User: The target is 5-formyltetrahydrofolate cyclo-ligase from Paenibacillus.

Target sequence: MDKNERNCFMTDISRIKASIRAQQRQLRNARAKDAHAVDSSMACQHAIQAWEELRGRSGGGRLTLFSYIPYGSEISTLELIHHGWSKGDLVLAPKVLQEAHTLELREIRSPSDLVPGAWGILEPAEHCPLWPRKQWGEVSWVVVPGLAFDQSGGRLGYGGGYYDRFANVVGQARSEQTDKPCYVALAFPEQLIAHVPMESTDLRLDFIFTSDGSISTTR

Starting minibinder: ETILEELEIKVFLYYQQAQWYLEDDDDDDIPVKLEKYKLTQDSDDKYTGTLTLKNGNGKTVTVIITYDNGKWSYTLTVSDDDDDDEVFTYPIQ

Co-folded model of the target and the binder:
Amino acid sequence: MDKNERNCFMTDISRIKASIRAQQRQLRNARAKDAHAVDSSMACQHAIQAWEELRGRSGGGRLTLFSYIPYGSEISTLELIHHGWSKGDLVLAPKVLQEAHTLELREIRSPSDLVPGAWGILEPAEHCPLWPRKQWGEVSWVVVPGLAFDQSGGRLGYGGGYYDRFANVVGQARSEQTDKPCYVALAFPEQLIAHVPMESTDLRLDFIFTSDGSISTTR
Amino acid sequence: ETILEELEIKVFLYYQQAQWYLEDDDDDDIPVKLEKYKLTQDSDDKYTGTLTLKNGNGKTVTVIITYDNGKWSYTLTVSDDDDDDEVFTYPIQ
Repeated sequence: MDKNERNCFMTDISRIKASIRAQQRQLRNARAKDAHAVDSSMACQHAIQAWEELRGRSGGGRLTLFSYIPYGSEISTLELIHHGWSKGDLVLAPKVLQEAHTLELREIRSPSDLVPGAWGILEPAEHCPLWPRKQWGEVSWVVVPGLAFDQSGGRLGYGGGYYDRFANVVGQARSEQTDKPCYVALAFPEQLIAHVPMESTDLRLDFIFTSDGSISTTR
Repeated sequence: ETILEELEIKVFLYYQQAQWYLEDDDDDDIPVKLEKYKLTQDSDDKYTGTLTLKNGNGKTVTVIITYDNGKWSYTLTVSDDDDDDEVFTYPIQ
């Protein structure tokens, strides 16, 4: 395949991704607000069940949850976050560092630790303890946001690559893979599509939780 | 957990919903500012939480959550230059 054909293919993938993102943003924004709340709660309940099963397998102790803070029409992770607090788990939330094109993670212990950033997205206050990059691989779960997902663990994010880069940093920093984070997502059923276009650098999910239940993406 | 702690969690849960009402504008990159956040004990058996968000186009959303003698209720008010106020009451689940 010559360079021109390869370039056309890459352009086609980017165009397809952009089209899916636009469609999924529109579908999500059109959801009825009461259905959004119910379906978010049901997805969180399925995630909580899996989280507690993990706790049981891990000796019953404290776990570490890294979760985005939902914005606007995103499926809500807030019940899962609250559950982690109620169990004494370590809960981490991100701040986007746009200039460095990376994330900064800090422990949040209550809603009062969250403040609006310039765009209204809640982020950890500066007094919250920093979770250092060298410990990113120590998190139990990473709850990853996205616009579309598939049954094989494919994920289409918002286009910034922040979580894909997080996963790459974790993968490069580790010499073994015996205790890597579990990458999970919550999704509305309509966000599950037949096939998400994936590139080699794109993060793959281990579990997806919807109002209908849980999907394990590895057999 | 105290009633005030429960109020704090409920206001946190409704923060996202308030953002969503502000996203109904044509531009989802509009800055959003926290205008008001207040939790009060109004009497021995009454507590009120207030959250107001405003976007760069002047649209506001105010959430008021009230605990009164064992009952939770809330209202969500959306205000815009061109529209009358909209008031929604959701049962707390």

All structures and binding outcomes here are computed, not measured.

Assume the binder gets the swaps Q16N and W20D. Is binding predicted to drop?

Reply: Yes, it is predicted to drop sharply, so the start remains the working design. In the binder's first helix, Q16 hydrogen-bonds to the target's S76 and the backbone of G72 and E74, while W20 lies against target residues including K33 and H36. The variant has no reliable pose. Shorter asparagine may not reach those partners, and aspartate gives up nonpolar surface, but the effects cannot be separated.

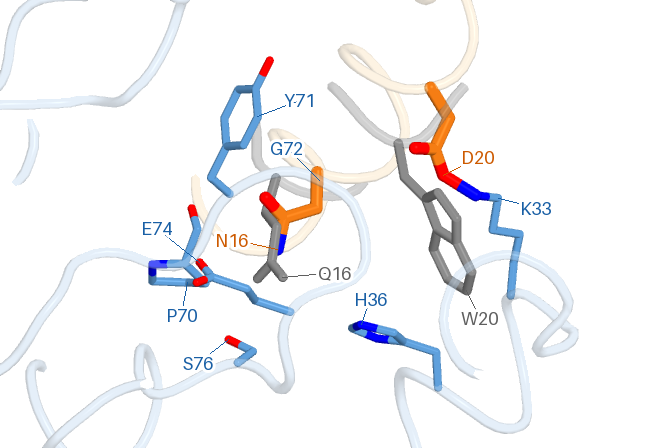
Q16N and W20D near the target's K33, H36, G72 and S76, with old side chains gray, new ones orange and target residues blue. Each close-up shows one of several predicted models, with close polar atoms joined by dashes; the description keeps to bonds found in a majority of the models.

User: My colleague thinks F12W binds more poorly than the working design. Is that true?

Reply: Yes, predicted binding is weaker, and F12 stays. From the same helix, it nestles against the target's L78, W85, P111 and L114. Tryptophan yields no dependable placement, perhaps because it is too bulky for this hydrophobic patch.

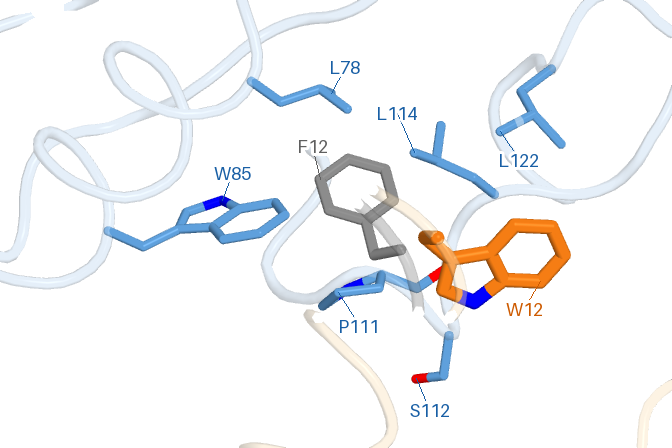
F12W beside the target's L78, W85, P111 and L114.

User: State whether D24N with L34Y is favourable or unfavourable.

Reply: Neither; predicted binding is about level, and the pair is not kept. The binder's loop residue D24 loses its salt bridge to the target's K33, while tyrosine on the first strand touches the target's P116 as leucine did. The salt bridge seems dispensable, unless tyrosine compensates.

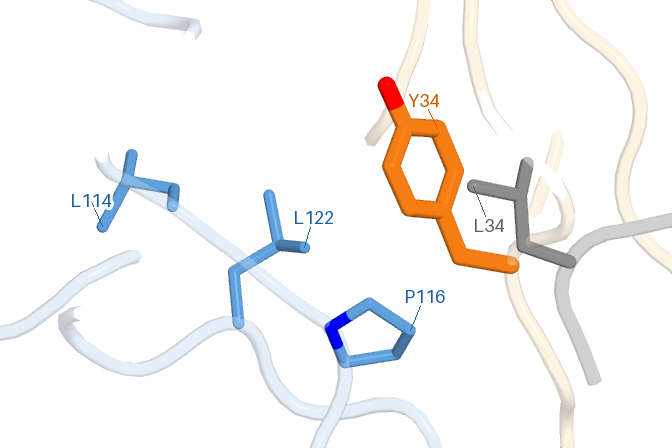
L34Y near the target's L114, P116 and L122.

User: Suppose F12M and Q16L go in. Does predicted binding fall?

Reply: Yes, steeply, so both are discarded. No trustworthy pose emerges. Methionine remains hydrophobic, but leucine's side chain cannot make the hydrogen bonds of the binder's Q16. That is a plausible cause, though neither swap is isolated.

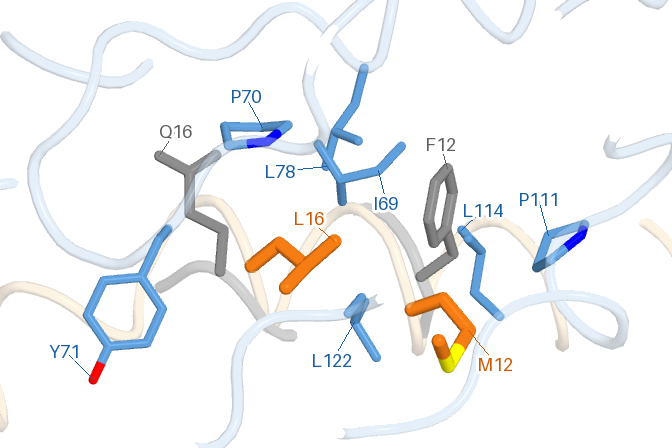
Q16L and F12M, laid onto the earlier design's pose, near the target's P70, Y71, L78 and P111.

User: Is my colleague right that Q19R with Y90R weakens binding?

Reply: Yes, by a wide margin in the predictions, and the working design stands. The binder's helical Q19 rests on the target's Y71 and hydrogen-bonds to the backbone of G72 and G120. Y90, on the binder's fifth strand, has no stable contact. The variant's pose is uncertain: arginine may be too long at 19, or losing Y90 may unsettle the fold.

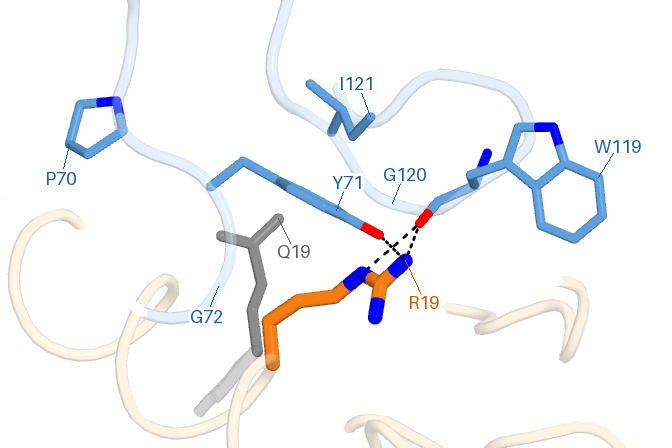
Q19R near the target's Y71, G72 and G120.

User: How should I rate E6R with S79T, favourable or unfavourable?

Reply: Favourable: predicted binding improves, and both join the working design. Neither binder position, 6 in the first helix or 79 in the fourth strand, steadily touches the target before or after. The binder's V32 even loses its packing against the target's G120, so the contacts do not explain the gain.

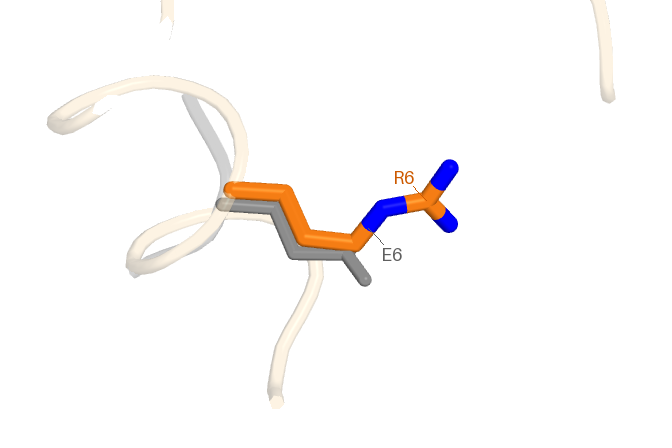
E6R, with no target residue close enough to draw.

User: Assume E8A and D29E are introduced. Is a drop predicted?

Reply: Yes, a large one, so neither is kept. The binder's helical E8 leans on the target's P111, and its loop residue D29 on the target's W119. The variant cannot be placed reliably. Alanine may offer P111 too little surface, or the longer glutamate may disturb the loop.

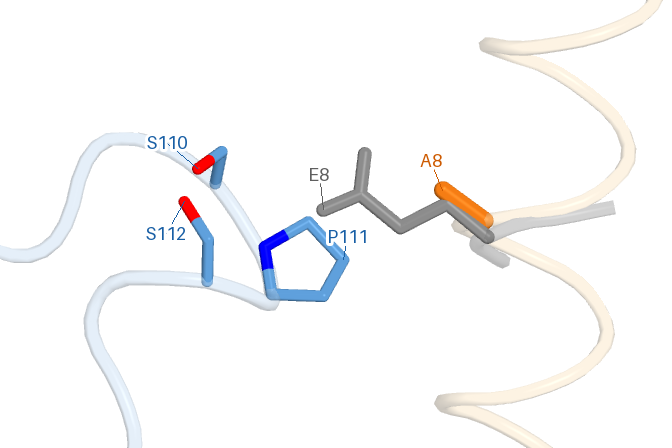
E8A near the target's S110, P111 and S112.

User: My colleague expects E8F with Q16E to bind more poorly. Do the predictions agree?

Reply: Yes, predicted binding is far poorer, and both are dropped. The pose is again uncertain. Glutamate keeps Q16's shape but cannot donate hydrogen bonds, and brings negative charge near the target's E74. Phenylalanine might also crowd the target's P111.

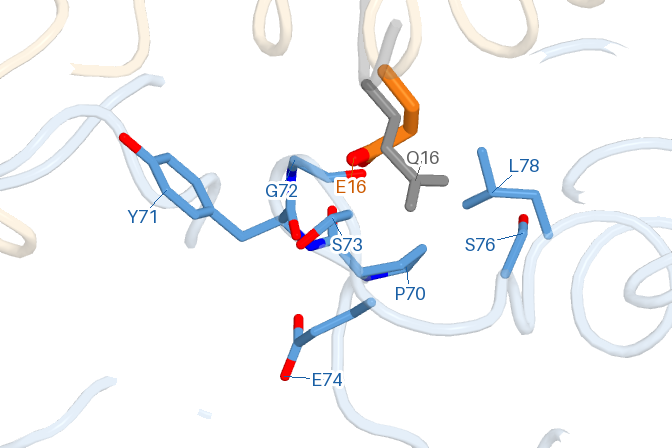
Q16E, laid onto the earlier design's pose, near the target's G72, E74 and S76.

User: State whether W20V is favourable or unfavourable.

Reply: Favourable in the predictions, and it enters the working design. Tryptophan spread over the target's N29, R31, K33, H36, G72 and S73; valine keeps only K33 and H36. The binder's Q19 and E23 now press against the target's G72, and E23 hydrogen-bonds to S73. Some packing by the binder's Q16 and D29 is lost. The smaller side chain may let its neighbours settle against this target loop.

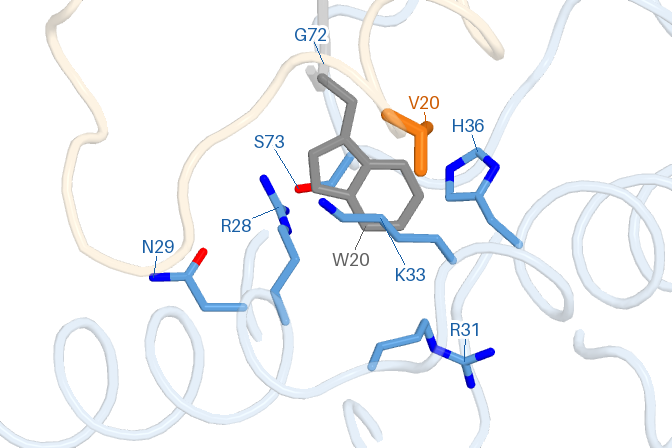
W20V near the target's K33, H36, G72 and S73.

User: Suppose D26N is added. Is binding expected to fall?

Reply: Yes, the predicted fall is large, so D26 stays. This binder loop position makes no lasting target contact as either residue. The swap removes a negative charge, but the contacts leave the result unexplained.

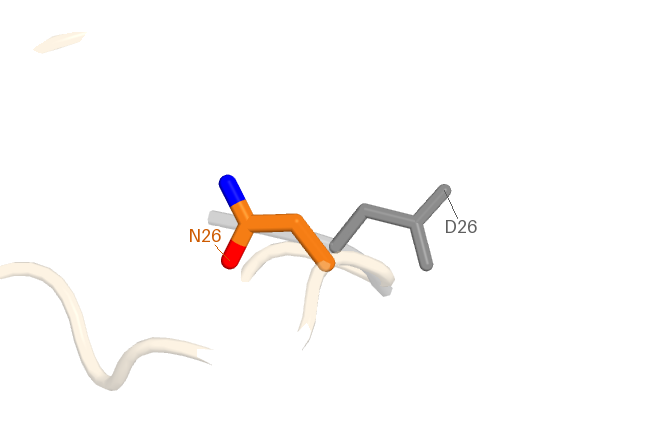
D26N, with no target residue close enough to draw.

User: Does F12Y with D29L weaken binding, as my colleague suspects?

Reply: Yes, greatly in the predictions, and the pair is set aside. No convincing pose forms. Tyrosine would push a hydroxyl into the hydrophobic patch around the binder's F12, which now includes the target's L122. The binder's D29 only grazes the target's W119, but changing it could still affect the loop.

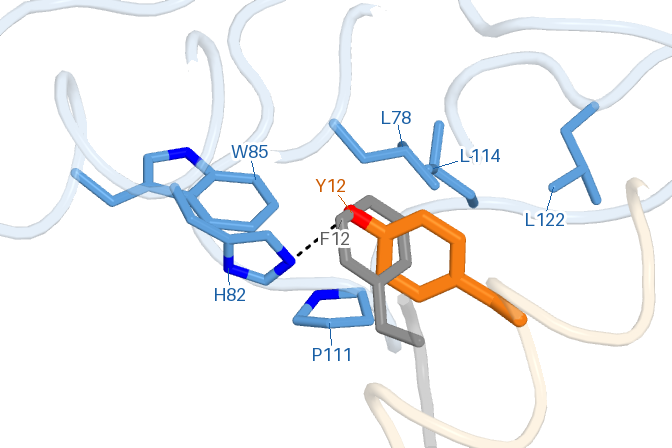
F12Y near the target's L78, W85, P111, L114 and L122.

User: Is Y15F with D28Y favourable or unfavourable?

Reply: Strongly unfavourable by prediction, so the working design is unchanged. The binder's helical Y15 lies against the target's L122 and hydrogen-bonds to the G120 backbone, while the binder's loop residue D28 merely brushes the target's R25 and N29. The variant has no settled pose. Losing Y15's hydroxyl may matter, as may a bulky ring in the loop.

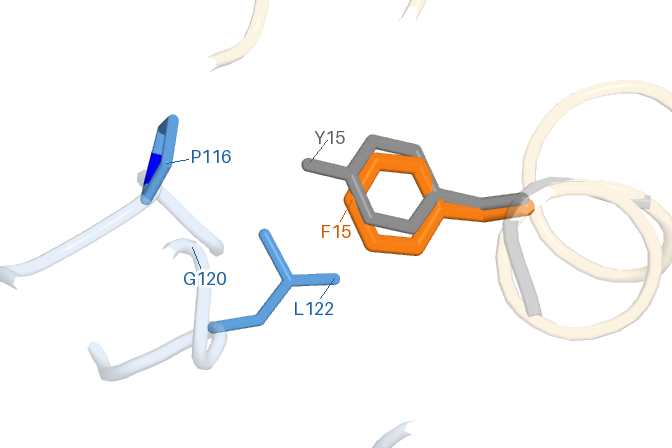
Y15F near the target's P116, G120 and L122.

User: Assume Q16M and V32E are made. Does predicted binding decline?

Reply: Yes, markedly, and neither carries forward. The placement is unreliable. Methionine cannot reproduce Q16's hydrogen bonds. The binder's V32 pairs backbone to backbone with the target's G120, and glutamate, less suited to strands, might loosen that pairing.

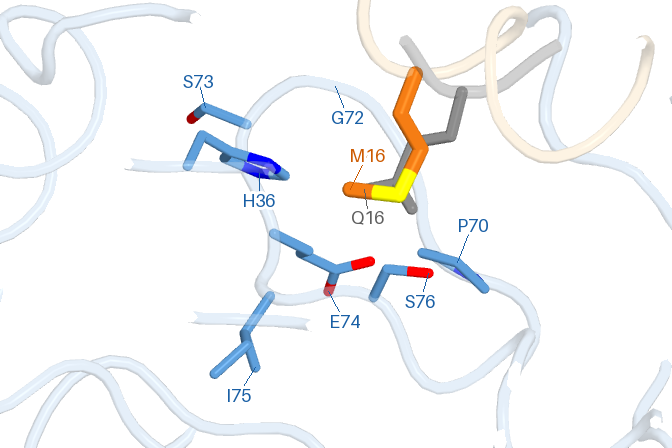
Q16M near the target's P70, G72, E74 and S76.

User: My colleague thinks F12L with Y14M binds more poorly. Is that so?

Reply: No, it is predicted to bind much more strongly and becomes the working design. Leucine keeps the target's L78, W85, P111 and L114, losing L122. Position 14 of the binder's helix has no steady contact either way. The binder's Q17 now hydrogen-bonds to the target's H36 and touches A37. Compact leucine may seat the helix better, but Y14M could share the credit.

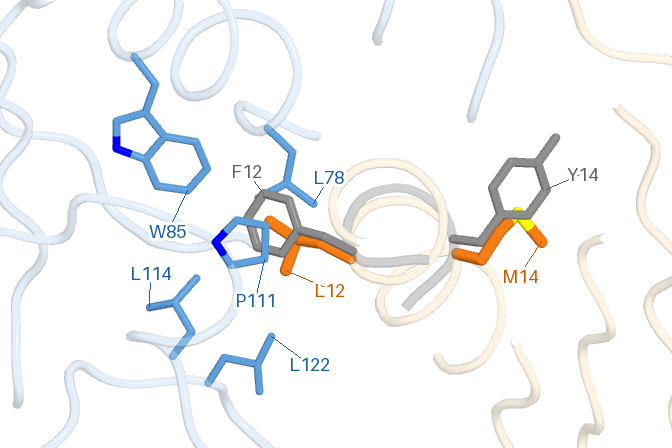
F12L and Y14M, with the target's L78, W85, P111, L114 and L122.

User: State whether Q17E is favourable or unfavourable.

Reply: Unfavourable, with a large predicted loss, so Q17 stays. Glutamate gives up the target's H36 and A37 and only skims K33. The binder's L12 also loses the target's W85, and the backbones of its V20 and D25 lose hydrogen bonds to the target's K33 and N29. The neutral amide seems to help hold the helix in place.

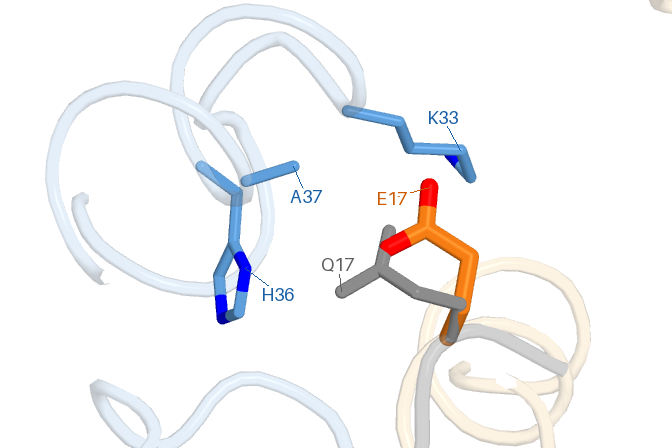
Q17E near the target's K33, H36 and A37.

User: Which design is best overall, and what does this target want?

Reply: The best carries E6R, F12L, Y14M, W20V and S79T. Its modelled interface is confident, and its predicted binding is far better than the start's.

Final sequence: ETILERLEIKVLLMYQQAQVYLEDDDDDDIPVKLEKYKLTQDSDDKYTGTLTLKNGNGKTVTVIITYDNGKWSYTLTVTDDDDDDEVFTYPIQ

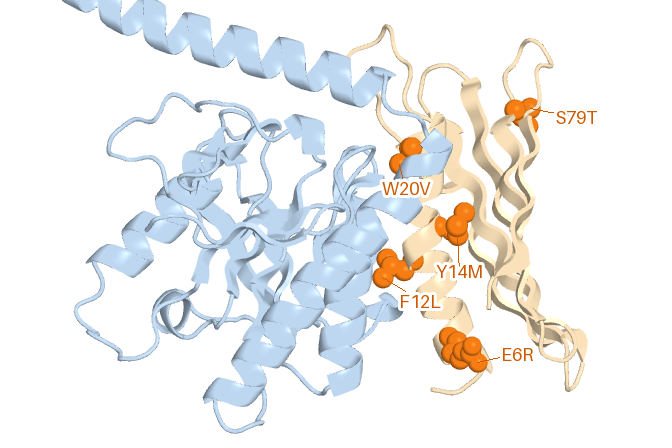
The final complex, with the target pale blue, the binder pale orange and side chains that differ from the start as orange spheres.

The predictions favor a helix with hydrophobic I9, L12 and L13 on the target's patch around L78, W85 and P111, and a small nonpolar residue at 20 against K33 and H36. They favor glutamines at 16 and 19 for the target's loop around G72, glutamine at 17 for H36, and tyrosine at 15 for the G120 backbone. Beyond the helix, the binder's E23 bonds to the target's S73, and its V32 pairs with the backbone of W119 and G120.

Single swaps argue against tryptophan at 12, glutamate at 17 and asparagine at 26. Every variant replacing E8, Y15, Q16, Q19 or V32 also has much weaker predicted binding, but each carries a second swap, so the case for keeping them is less certain.